# Changing a minibinder against a Bacteroidia antioxidant-domain protein

A loop tyrosine lay amid the binding site, where the binder met both its ring and its backbone. It belonged to the target, an alkyl hydroperoxide reductase subunit C/thiol specific antioxidant domain-containing protein from Bacteroidia.

Target sequence: MRTLFLILFLLITFAGSAQKPAETIPEFTFYKLDNTPFTNKNLPAGKQLFFVFFDVSCDHCHHTIKALSTHINEFEGISIYLITMDKKELLNRFFNEYGKNLVTKRNVLILQDLKNLFIKQFGPRKYPSVFLYSSSKKLIRYSDEDEHLEKFLKIVNGTDN

Starting minibinder, 83 residues: GEPLERLEREIQRLARAILENVGPDEDPEDLEERLAFRINSIVPDNISPRMSRRERARMRRVAARHLREIIELIRERMARRAQ

Backbone model:
């Protein structure tokens, strides 16, 4: 029954626009690597909020995380949330390989989606997915292409009209 | 190089990576949902504007078949490790 639903989900989502990126940050509960919950009330006031949905086995995600790590100092003014459904032991190896500069930054937080709710709540279309929200928690830009990080840099740094 | 062959190779790479990292404590229902989303993320990279509607449907059916096969392998692996 669940396998048939998953197969139907694959066929349906690929055939159309059944899923749309959340225009406002939905109510969520994710977990820090120490297993403490992180919710909407933990979001900082007055900052743009950057959500990156990734998977350690996704080649395009490797590129996106590596590019973010390379350019991380250009994102200092915003809060960055790296969201994954992967287990912790996979994350240590992944970030040592692709994102070593990220794990030490105060504005970067790795969050586990332990209840598998990000897909339903935020509406990503594929891996990787990147969501930039304003300080009023409204969607500024969504992308599911790994080469679009430059456009986000322009927005965050105030160079994109 | 055919788009279908490329899709099958990418799915097989994904399957190998998942099967090598499946732990006995993972919830199989959650793993299956994650797998479906991962395969759904691969399919668009293998579709081009030149493909007919029939070709796109064939690509989706191949992906769905592989999903079923991988889920069965995961369930078998988890059953053996639980023993």
């Amino acid at each position: 029954m669940r396998t048939l639903f998953l197969i139907l989900f694959l066929l349906i989502t690929f055939a159309g626009s059944a899923q749309k990126p959340a225009e406002t940050i939905p109510e969520f509960t994710f977990y820090k690597l120490d297993n403490t919950p992180f919710t909407n009330k933990n979001l900082p006031a007055g900052k743009q909020l950057f959500f990156v949905f990734f998977d350690v086995s996704c080649d395009h995600c490797h590129h996106t995380i590596k590019a973010l790590s390379t350019h991380i100092n250009e994102f200092e003014g915003i809060s960055i949330y790296l969201i994954t459904m992967d287990k912790k032991e996979l994350l240590n190896r992944f970030f040592n390989e692709y994102g070593k500069n990220l794990v030490t930054k105060r504005n970067v937080l790795i969050l586990q989606d332990l209840k598998n709710l990000f897909i339903k709540q935020f509406g990503p279309r594929k891996y990787p997915s990147v969501f930039l929200y304003s300080s009023s928690k409204k969607l500024i830009r969504y992308s599911d292409e790994d080469e679009h990080l430059e456009k986000f840099l322009k927005i965050v740094n105030g160079t994109d009209n | 190089g055919e788009p279908l062959e490329r899709l099958e190779r990418e799915i097989q790479r994904l399957a190998r990576a998942i099967l090598e990292n499946v732990g006995p404590d993972e919830d199989p229902e959650d793993l299956e949902e994650r797998l479906a989303f991962r395969i759904n993320s691969i399919v668009p990279d293998n579709i081009s504007p030149r493909m007919s509607r029939r070709e796109r449907a064939r690509m989706r059916r191949v992906a769905a078949r592989h999903l079923r096969e991988i889920i069965e392998l995961i369930r078998e692996r988890m059953a053996r490790r639980a023993q």

The binder's second helix placed F37, R38 and S41 against that tyrosine, Y127. Its third helix lay along the target's nonpolar N-terminal helix, touching L6, I7 and F14. Each mutant was made from the best design so far, called the working design. All structures and shifts in binding came from computation, not measurement.

## E29Q, R38K and D45E

This mutant's affinity was estimated to be close to that of the starting design, which remained the working design. Binder K38 preserved the salt bridge to target D55, while Q29 lost the one to target R2. E45 still touched target H60 but gave up the hydrogen bond. Lysine appeared to be a workable source of positive charge at position 38.

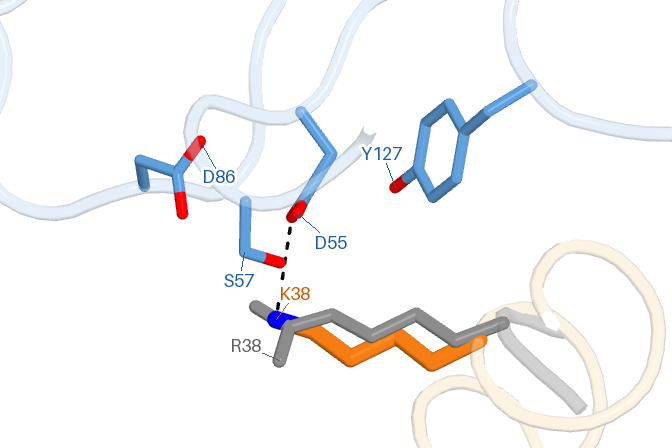
R38K near target D55, S57, D86 and Y127, with the old side chain gray, the new one orange and target residues blue. Each close-up shows one of several predicted models, with close polar atoms joined by dashes; the description keeps to bonds found in a majority of the models.

## P28F, E32D and R60T

Relative to the working design, these changes weakened the predicted interaction and were dropped. Beforehand, binder P28 had no lasting contact, E32 grazed target R2 and L6, and R60 rested on target F14. The mutant could not be placed reliably on the target, so the cause stayed unknown.

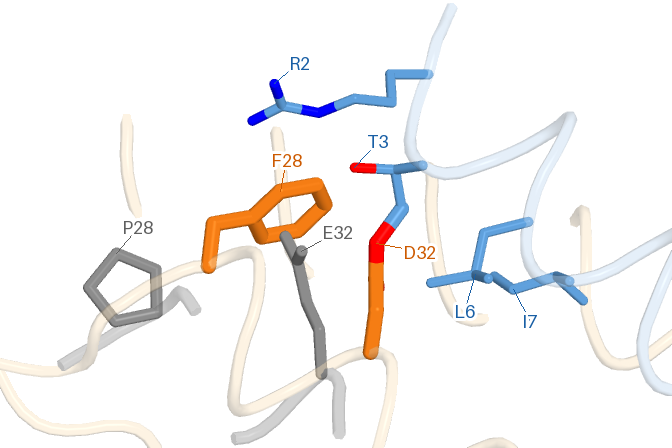
E32D and P28F, with target R2, T3, L6 and I7.

## E26D, D30S and R60M

This mutant was predicted to be a tighter binder and became the working design. Binder D26 kept the salt bridge to target K87, and S30 kept the hydrogen bond to target N116. In helix 3, M60 reached target L10 and L11 as well as F14. Elsewhere, binder E33 and R34 gained salt bridges to target R2 and D55, respectively. Methionine plausibly suited the nonpolar helix better than arginine, although the gain belonged to all three changes together.

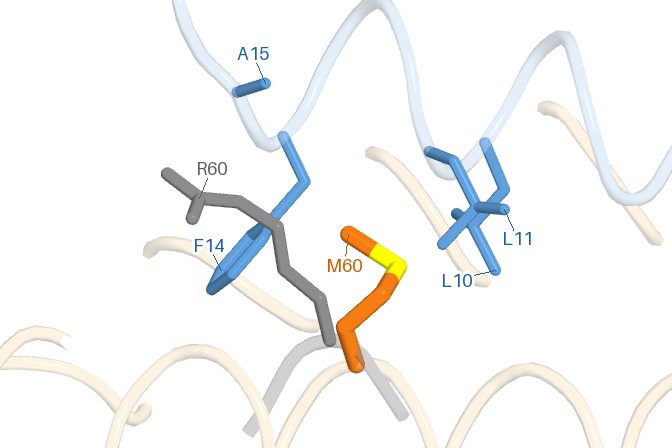
R60M beside target L10, L11, F14 and A15.

## E32R, F37V and R38Y

Modelled binding deteriorated with these changes, and the working design stood. Binder F37 had touched target F53, I119 and the loop from P124 to Y127; the smaller valine lost F53, P124 and R125. Y38 gave up the salt bridge to target D55, and R32 found no steady partner. The binder also shifted, so lost packing and lost charge could both have contributed.

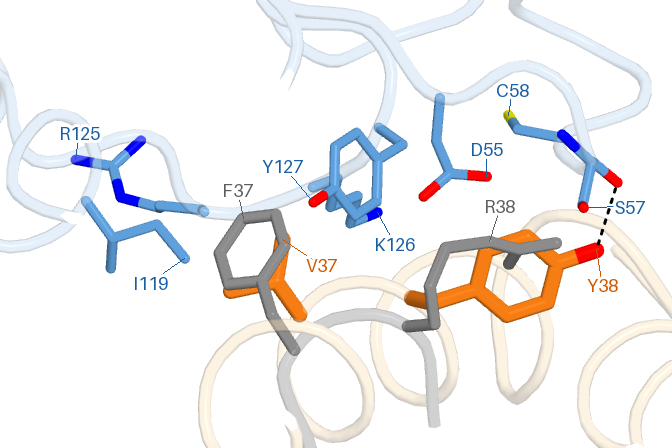
F37V and R38Y among target D55, S57, C58, I119, R125, K126 and Y127.

## G23A, E32Q and M60S

This mutant's affinity was estimated to be lower than the working design's, so it was set aside. Binder S60 only brushed target L10, where methionine had covered L10, L11 and F14. A23 and Q32 lost marginal contacts, and binder R13 lost a salt bridge to target D59. A small polar serine probably left the nonpolar patch poorly covered, though it was not tested alone.

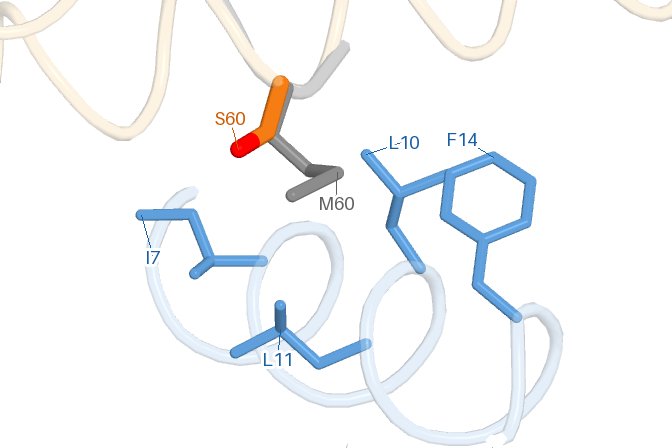
M60S with target I7, L10, L11 and F14.

## N40Q

Relative to the working design, N40Q made the predicted interaction stronger, and it was carried forward. In binder helix 2, asparagine had lain against target L10 and T13. Glutamine touched target F9 and T13 and formed a hydrogen bond to the backbone of R125. Its extra methylene apparently let one side chain span the target's helix and loop.

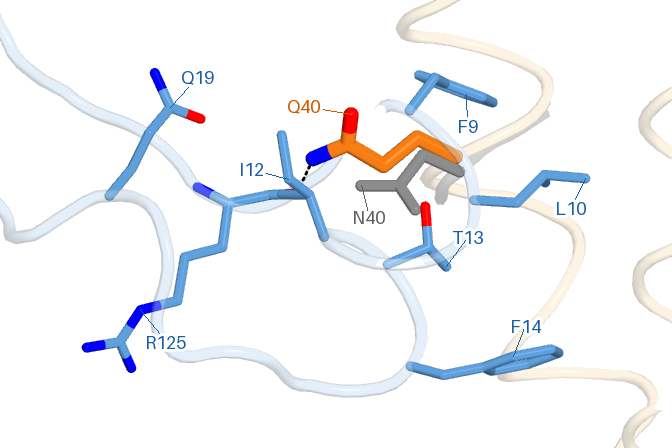
N40Q amid target F9, L10, T13, F14 and R125.

## S41T

S41T was predicted to give a looser binder and was not kept. The binder's threonine retained the hydrogen bond to the backbone of target Y127 but lost serine's contact with K126. Its branching methyl group may have fitted awkwardly so close to the loop.

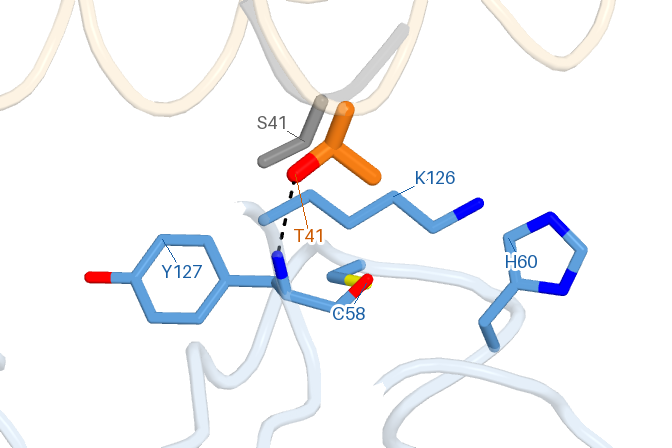
S41T beside target C58, H60, K126 and Y127.

## D26E, R34I and R38I

Computed binding deteriorated sharply with this trio, which was discarded. In the working design, binder D26 paired with target K87, R34 with target D55 and D86, and R38 with D55. The mutant had no trustworthy placement, so its contacts could not be read. Removing two positive charges from beside an acidic patch was a likely cause.

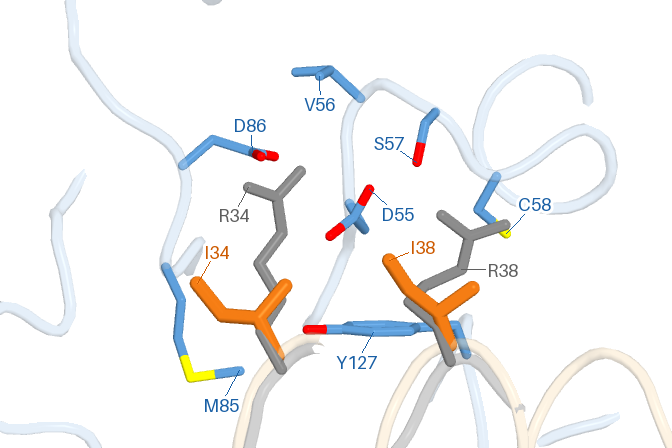
R34I and R38I laid onto the earlier design's pose, near target D55, S57, M85, D86 and Y127.

## R38W

The R38W mutant's estimated affinity was lower than the working design's, so arginine stayed. Binder W38 still touched target D55, S57 and Y127, but the salt bridge to D55 and the hydrogen bonds to S57 were gone. This single change suggested that bulk could not replace charge and polar bonding here.

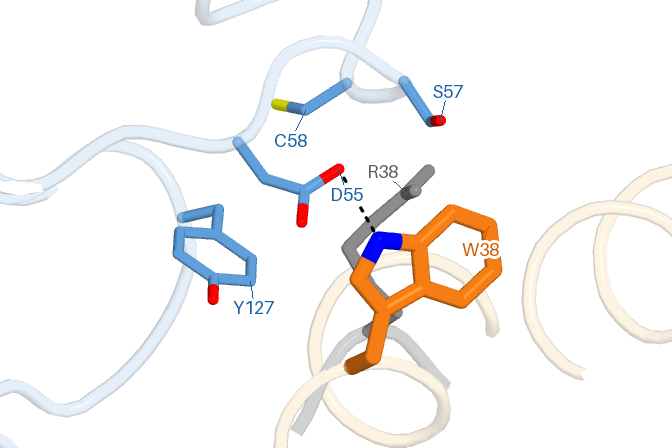
R38W with target D55, S57, C58 and Y127.

## E33Y, R38M and D45Y

Compared with the working design, these changes made the modelled interaction weaker and were dropped. Binder Y33 reached target I119, and Y45 lay against target H60 and K126 without the former hydrogen bond to H60. M38 lost the polar links to target D55 and S57, and the binder moved. The added packing seemingly did not repay those losses.

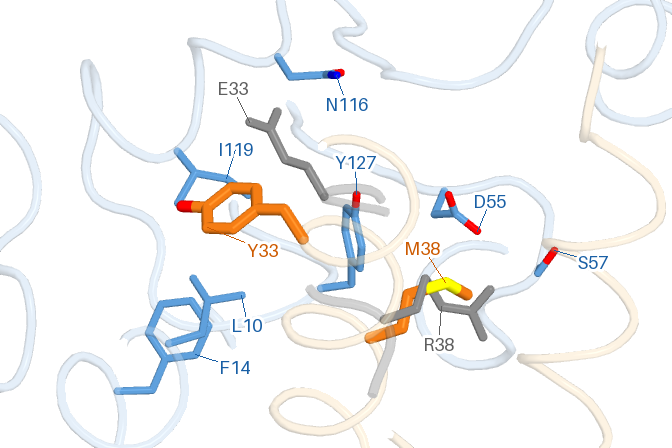
R38M and E33Y, with target D55, S57, N116, I119 and Y127.

## D45M

D45M came out as a looser binder in the prediction, and aspartate was retained. The binder's methionine touched target H60 without hydrogen bonding to it, and binder E32 lost a salt bridge to target R2. Together with the earlier glutamate and tyrosine mutants, this hinted at a preference for an acidic side chain.

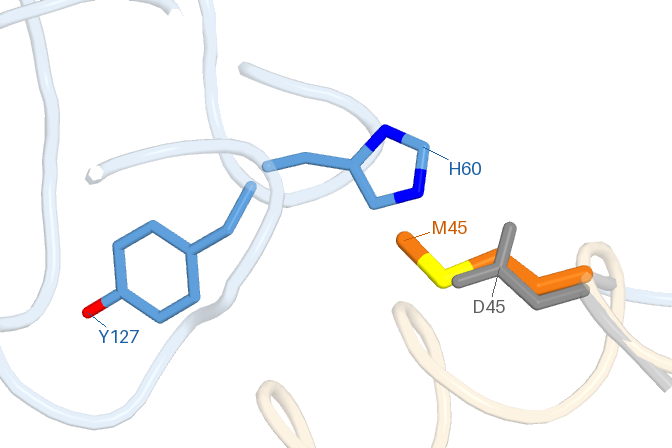
D45M near target H60 and Y127.

## M60L

Predicted binding held steady with M60L, and the working design kept methionine. Binder L60 covered the same target residues, L10, L11 and F14. The position appeared to need a fairly large nonpolar side chain more than methionine in particular.

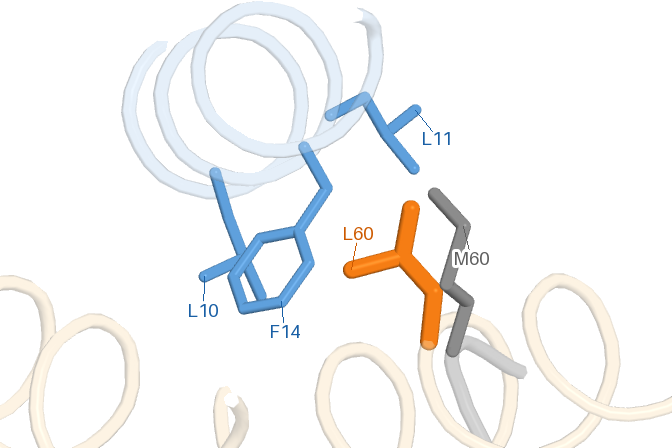
M60L against target L10, L11 and F14.

## A63I

Affinity with A63I was estimated to fall below the working design's, so alanine remained. Binder A63 had grazed target L10, yet the larger isoleucine made no stable contact. Binder M60 lost its contact with L10 while A36 gained one. The added bulk may have disturbed neighbouring packing.

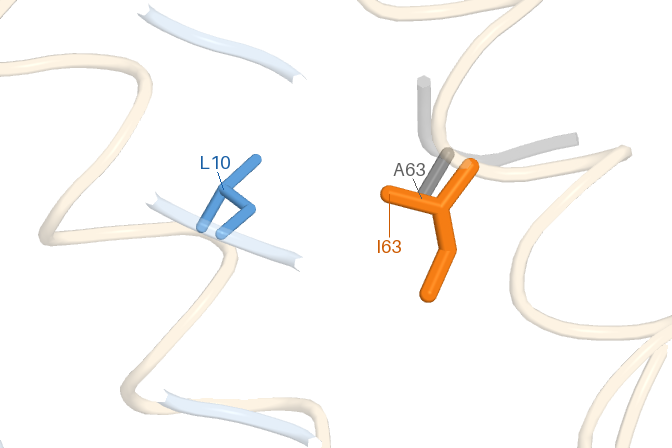
A63I with target L10.

## P44L

Relative to the working design, P44L strengthened the computed interaction and was adopted. Binder P44 had only skimmed target K126, whereas leucine settled against R125 and K126. Binder D45 exchanged its hydrogen bond to target H60 for a salt bridge to K126, and S30 gained a backbone hydrogen bond to target N116. Arginine and lysine have long hydrocarbon stems, which probably offered leucine a suitable surface.

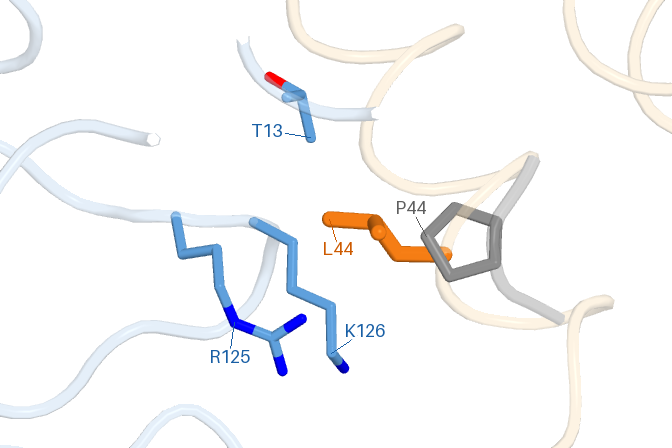
P44L beside target T13, R125 and K126.

## P24A

P24A was predicted to bind on par with the working design and was not taken up. Neither proline nor alanine at this binder loop position made steady contact with the target, consistent with the neutral result.

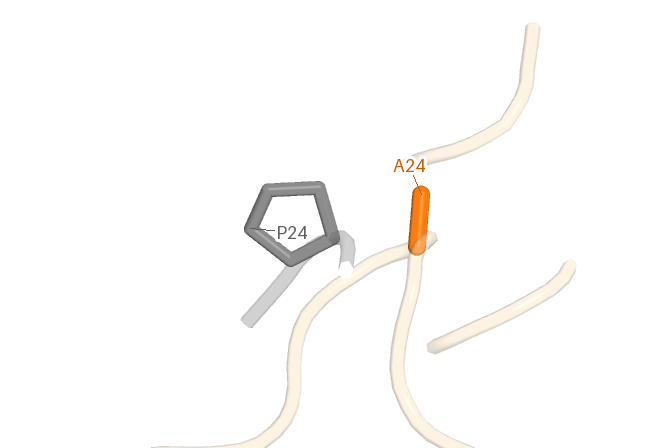
P24A, with no target residue close enough to be drawn.

## The final design

The best design carried E26D, D30S, N40Q, P44L and R60M. It was predicted to bind far better than the start, with a confidently modelled interface.

Final sequence: GEPLERLEREIQRLARAILENVGPDDDPESLEERLAFRIQSIVLDNISPRMSRRERARMMRVAARHLREIIELIRERMARRAQ

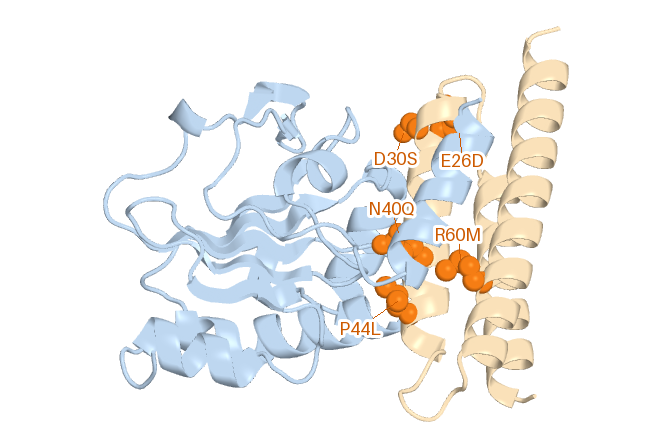
The whole final complex, with the target pale blue, the binder pale orange and side chains that differ from the start as orange spheres.

## What this target wanted from a binder

The predictions favored an interface carried mainly by binder helix 2. Positive side chains at 34 and 38 faced the acidic patch of target D55 and D86, and a large aromatic at 37 spread across F53, I119 and the Y127 loop, although 34 and 37 were never changed alone. Along that loop, the preferred binder residues were glutamine at 40, a small serine at 41, leucine at 44 and an acid at 45. On helix 3, methionine or leucine at 60 suited target L10, L11 and F14.

The predictions argued against uncharged replacements at binder positions 38 and 45, threonine at 41 and isoleucine at 63. Less directly, through combined changes, they also disfavored removing the charge at 34 or placing small side chains at 37 and 60.